Substitutions in a nanobody against a MazG domain protein

The target is the NTP pyrophosphohydrolase MazG putative catalytic core domain-containing protein from the TACK group.

Target sequence: MTKVAVEAAEIYKELRNLVSEARKCGMEDSGSYRKLVNVLNELASALHAMLYIDKKLDPEVEEKVKEALNPPT

Starting nanobody, numbered sequentially along the chain: QVQLQESGGGLVQAGGSLRLSCTTSGFTFRVYVISWFRQAPGEEREFVGEIKSFGDRTRYADSVKGRFTISRDNAKNTFYLQMNSLKTEDTAVYYCARGPWVLETDDPSWYDPWGQGTQVTVSS

Every structure and effect on binding described here is a computed prediction, not a measurement.

The first mutant carries W101->S in the nanobody's CDR3. The tryptophan lies against target N70 and hydrogen bonds to the backbone of target L69, while its own backbone bonds to target N41. This mutant is predicted to bind worse than the starting design, so W101 stays. No reliable binding pose emerges, perhaps because serine is too small to replace the indole ring.

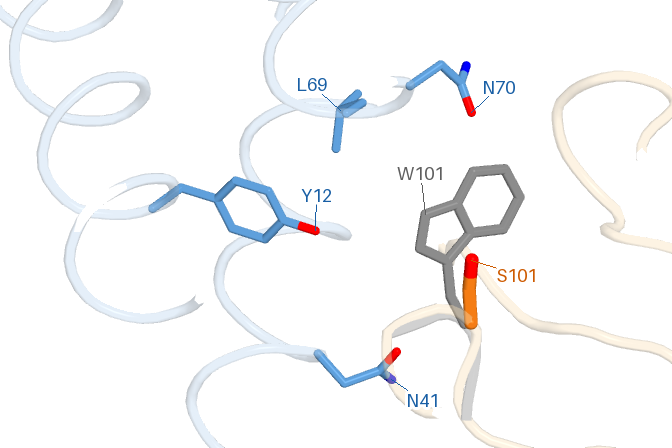
W101->S, with the old side chain in gray, the new one in orange, and target Y12, N41, L69 and N70 in blue. Each close-up shows one of several predicted models, with close polar atoms joined by dashes; some don't hold up in repeat predictions, and the text doesn't count them.

Next door, V102->Q replaces a valine nestled against target Y12, L40 and N41. The substitution is predicted to be deleterious and is dropped. The modelled complex is too uncertain to show new contacts, but a longer, polar side chain probably suits this largely nonpolar spot poorly.

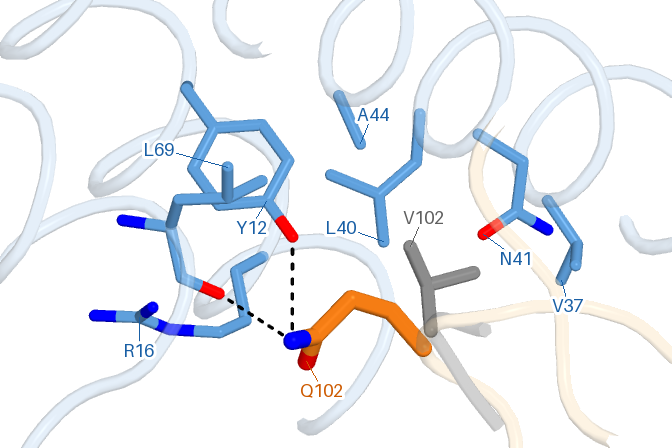
V102->Q among target Y12, V37, L40, N41 and A44.

W101->L puts leucine in place of the tryptophan that contacts target N41, L69 and N70. Predicted binding is worse than for the starting design, and the nanobody cannot be placed with confidence. Hydrophobic character alone seems insufficient here, as leucine lacks the broad, flat ring.

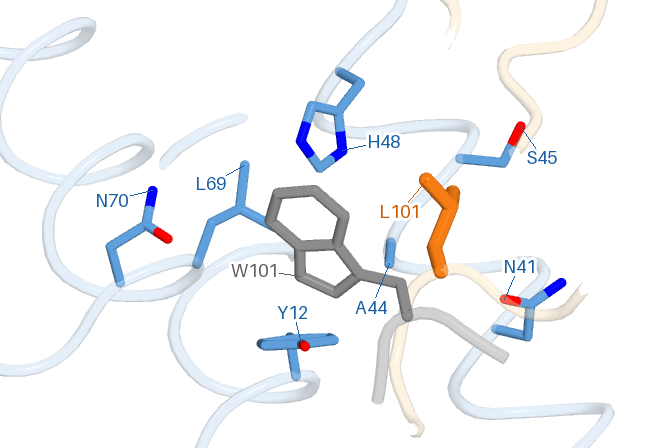
W101->L near target N41, A44, H48, L69 and N70.

In CDR3, L103->K changes a leucine resting on target V37. The mutant is predicted to bind worse, and leucine is kept. Lysine finds no lasting partner, binder V31 loses its backbone hydrogen bond to target N41, and binder V102 no longer packs against target Y12 and N41. Binder E104 gains contact with target R23, but binder K52 comes near the like-charged target R16. Putting a charge on a hydrophobic contact appears to shift the whole fit.

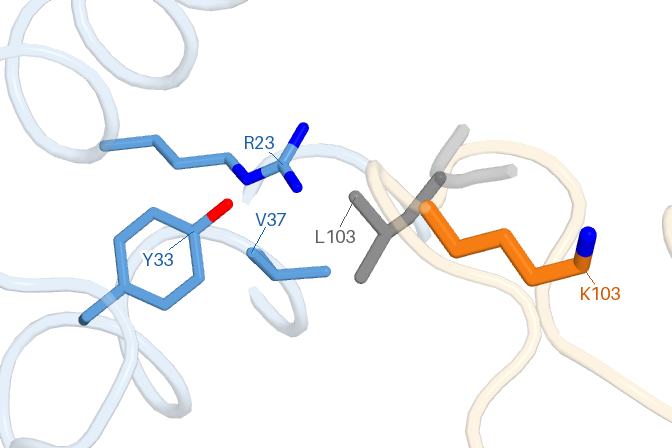
L103->K with target R23, Y33 and V37.

S109->T adds a methyl group to a CDR3 serine that only grazes target R34. The change is predicted to be neutral, so the starting design remains the best design so far. Threonine hydrogen bonds to R34 through both backbone and side chain. Such bonds may bring little net gain when they replace bonds to water.

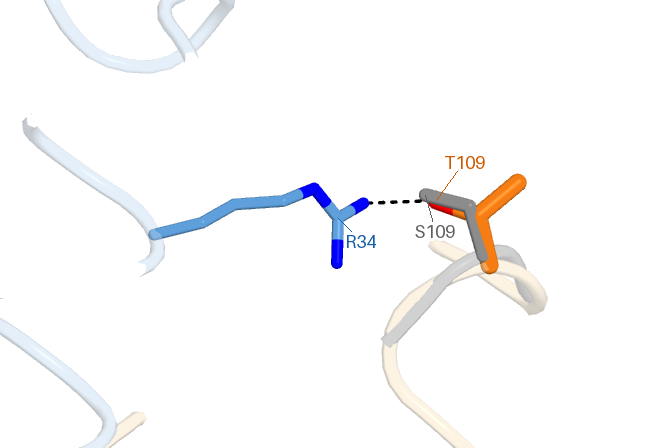
S109->T beside target R34.

With W110->L, CDR3 gives up a ring that covers target Y33, R34 and V37. This mutant is predicted to bind far worse and is set aside. It has no trustworthy pose, though a likely explanation is that leucine cannot span the stretch of helix that tryptophan does.

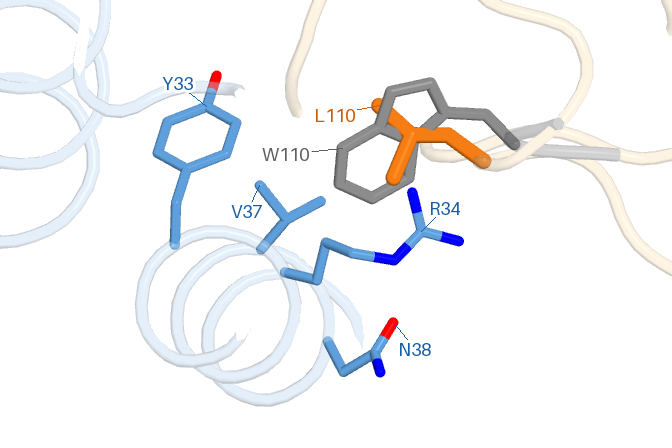
W110->L with target Y33, R34, V37 and N38.

S109->Y places an aromatic ring where serine lightly brushes target R34. The predicted effect is deleterious, and serine stays. How this mutant would sit is unclear. Since threonine is tolerated, the bulk of tyrosine may be the difficulty.

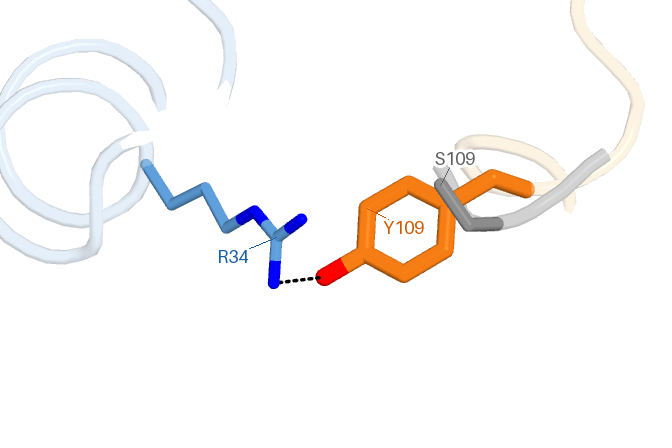
S109->Y next to target R34.

In CDR2, S53->T alters a residue with no steady hold on the target. The mutant is predicted to bind better and becomes the best design so far. Threonine makes no consistent contact either. Elsewhere, binder R30 gains packing against target E42, while binder R57 and W101 lose their hydrogen bonds to the backbones of target P71 and L69, respectively. These contacts do not explain the gain, although a branched side chain might help shape the loop.

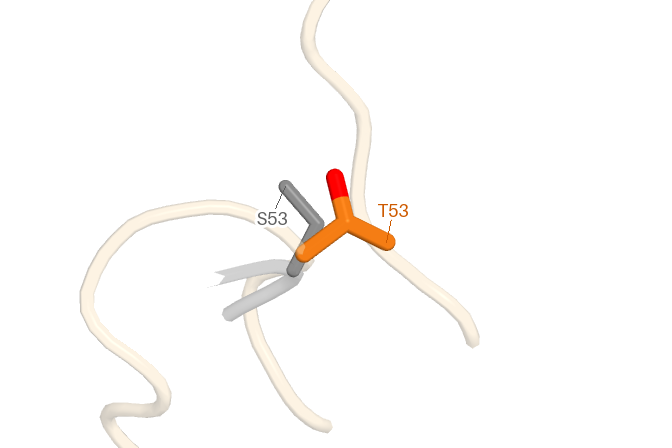
S53->T, with no target residue close enough to be drawn.

On the design carrying T53, E104->Y replaces a CDR3 glutamate in marginal contact with target R23. Binding is predicted to be far worse, so glutamate is retained. Tyrosine has no stable target contact, although the hydrogen bonds from binder R57 and W101 to target P71 and L69 return. Losing a negative charge near R23 might matter, but the contacts leave so large a drop unexplained.

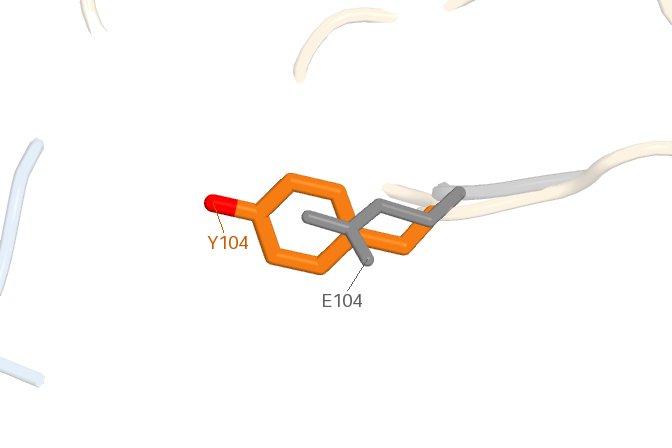
E104->Y, with no target residue near enough to show.

W101->T exchanges the tryptophan, which now lies against target A44, L69 and N70 and keeps its backbone bond to target N41. The substitution is predicted to be strongly deleterious and is discarded. No dependable pose is found. Like serine and leucine, threonine probably leaves much of the ring's space empty.

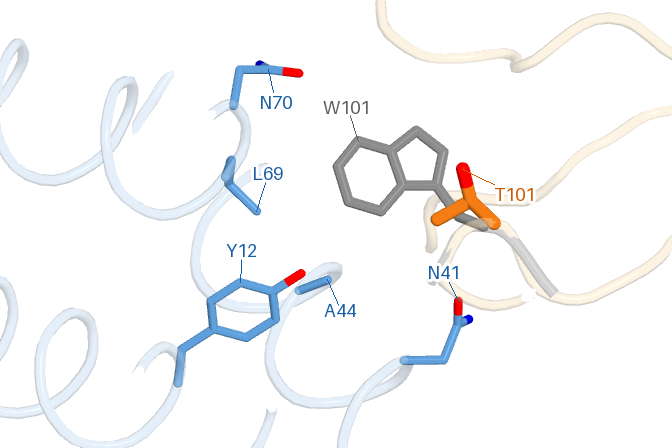
W101->T with target Y12, N41, A44, L69 and N70.

P100->L changes a CDR3 proline that just reaches target V37 and N41. It is predicted to be beneficial, and L100 joins T53 in the best design so far. Leucine packs against target V37, N38 and N41. Its longer nonpolar side chain likely fills space along the helix, and removing proline may also let the loop adjust.

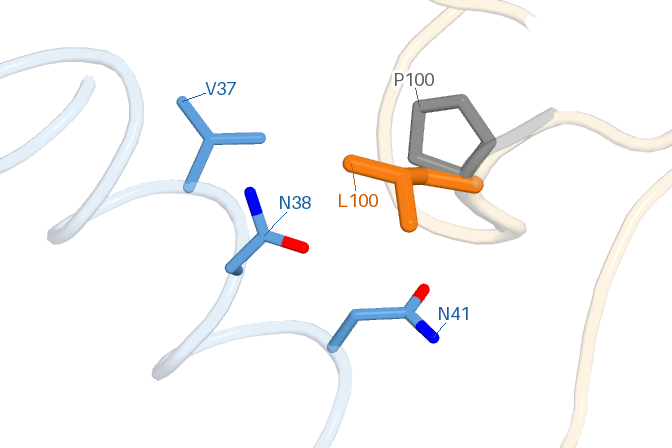
P100->L facing target V37, N38 and N41.

W110->Y tries a different aromatic in place of the tryptophan on target Y33, R34 and V37. Compared with the best design so far, the mutant is predicted to bind worse, and W110 stays. Tyrosine holds on to R34 alone. Together with the leucine result, this suggests that the patch needs the full breadth of the indole.

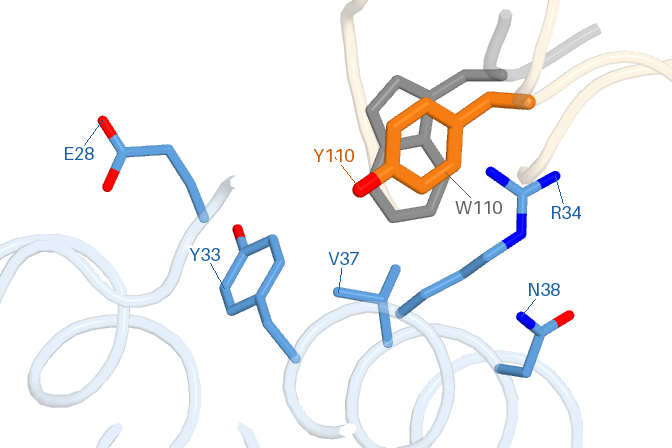
W110->Y near target E28, Y33, R34, V37 and N38.

In CDR1, R30->G removes a side chain that packs against target E42 and S45 and forms a salt bridge with E42. The mutant is predicted to bind better, so G30 is carried forward with T53 and L100. Glycine scarcely touches S45, while binder V102 regains packing against target Y12. A surface salt bridge can be worth little, and a more flexible CDR1 may let the other loops settle more closely.

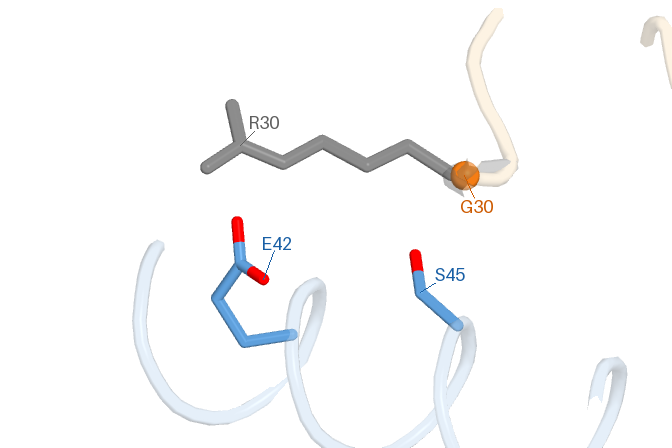
R30->G with target E42 and S45.

F54->Q replaces a CDR2 ring lying on target H48, Y52 and L69. The prediction is neutral, and phenylalanine is kept. Glutamine still meets H48 and Y52 but not L69, while binder F29 and V31 gain packing against target S45. These gains may offset the loss.

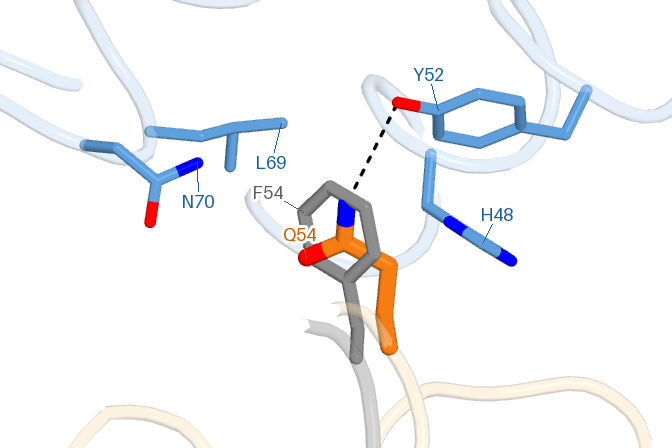
F54->Q beside target H48, Y52, L69 and N70.

W101->E introduces an acid where tryptophan rests on target A44 and L69 and bonds through its backbone to target N41. This mutant is predicted to bind far worse and is not kept. Glutamate only skims target L69 and N70. In CDR1, binder F29 leaves target I53, and binder V31 loses its backbone bonds to target N41 and S45. Small, aliphatic and charged replacements all fall short, suggesting that the large ring anchors more than its own loop.

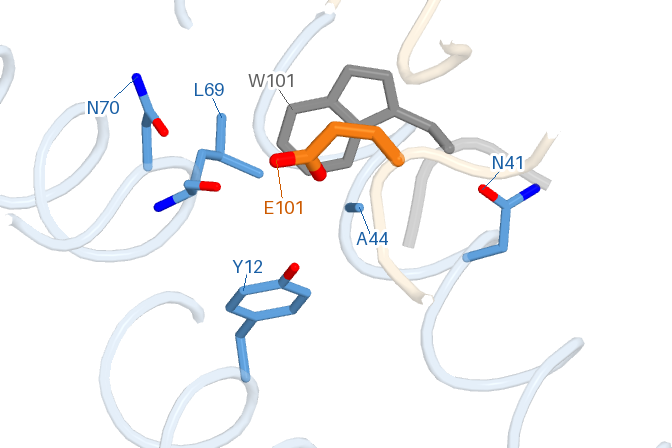
W101->E among target Y12, N41, A44, L69 and N70.

V31->I lengthens a CDR1 valine that sits against target A44 and H48, with backbone hydrogen bonds to target N41 and S45. The substitution is predicted to be deleterious, so valine remains. Isoleucine touches target S45, H48 and L69, but those backbone bonds disappear, as does the one from binder V102 to N41. Binder F54 gains contact with target K66 and N70, and binder W101 bonds to the L69 backbone. The extra bulk seems to nudge the loops away from their hydrogen bonds to the helix.

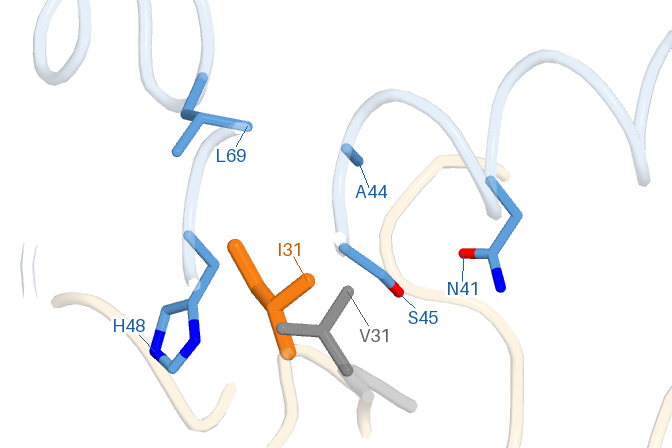
V31->I with target N41, A44, S45, H48 and L69.

V102->A trims the valine that contacts target Y12, L40 and N41 and bonds to N41 through its backbone. Predicted binding is far worse, and valine stays. Alanine keeps these contacts except for Y12, and binder V31 loses its backbone bonds to target N41 and S45. Binder W101 gains a bond to the target L69 backbone and contact with target N70, apparently without compensating. Given the glutamine result, this position probably needs a nonpolar side chain large enough to reach Y12.

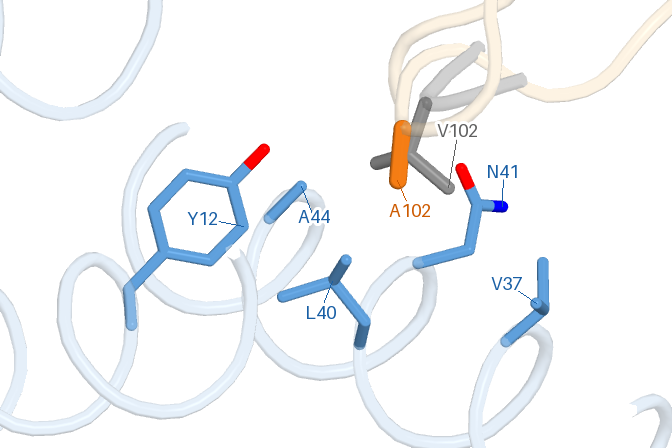
V102->A near target Y12, V37, L40, N41 and A44.

The best design overall combines R30->G, S53->T and P100->L. It is predicted to bind far better than the starting nanobody, with moderate confidence in the modelled interface.

Final sequence: QVQLQESGGGLVQAGGSLRLSCTTSGFTFGVYVISWFRQAPGEEREFVGEIKTFGDRTRYADSVKGRFTISRDNAKNTFYLQMNSLKTEDTAVYYCARGLWVLETDDPSWYDPWGQGTQVTVSS

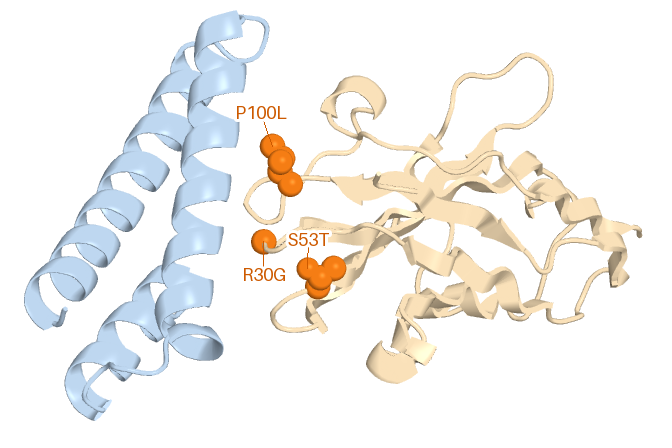
The whole final complex, with the target in pale blue, the binder in pale orange and the side chains that differ from the start as orange spheres.

The predictions favor a binder that lays hydrophobic CDR3 side chains along the target's helices. Tryptophan is preferred at binder position 101, against target A44 and L69, and at 110, across target Y33, R34 and V37. Aliphatic residues complete this surface, with binder L100 on target N41, V102 reaching target Y12 and L40, and L103 on target V37. Target N41 is the polar hub, hydrogen bonding to the backbones of binder V31, W101 and V102, and a compact valine at 31 appears to preserve that arrangement.

Around this core, the predictions favor glycine at binder position 30 and threonine at 53, possibly for loop shape, and glutamate over tyrosine at 104. Position 54 accepts phenylalanine or glutamine, and 109 accepts serine or threonine. They argue against shrinking either tryptophan or V102, placing polar or charged side chains at 101 to 103, and adding bulk at 31 or a large ring at 109.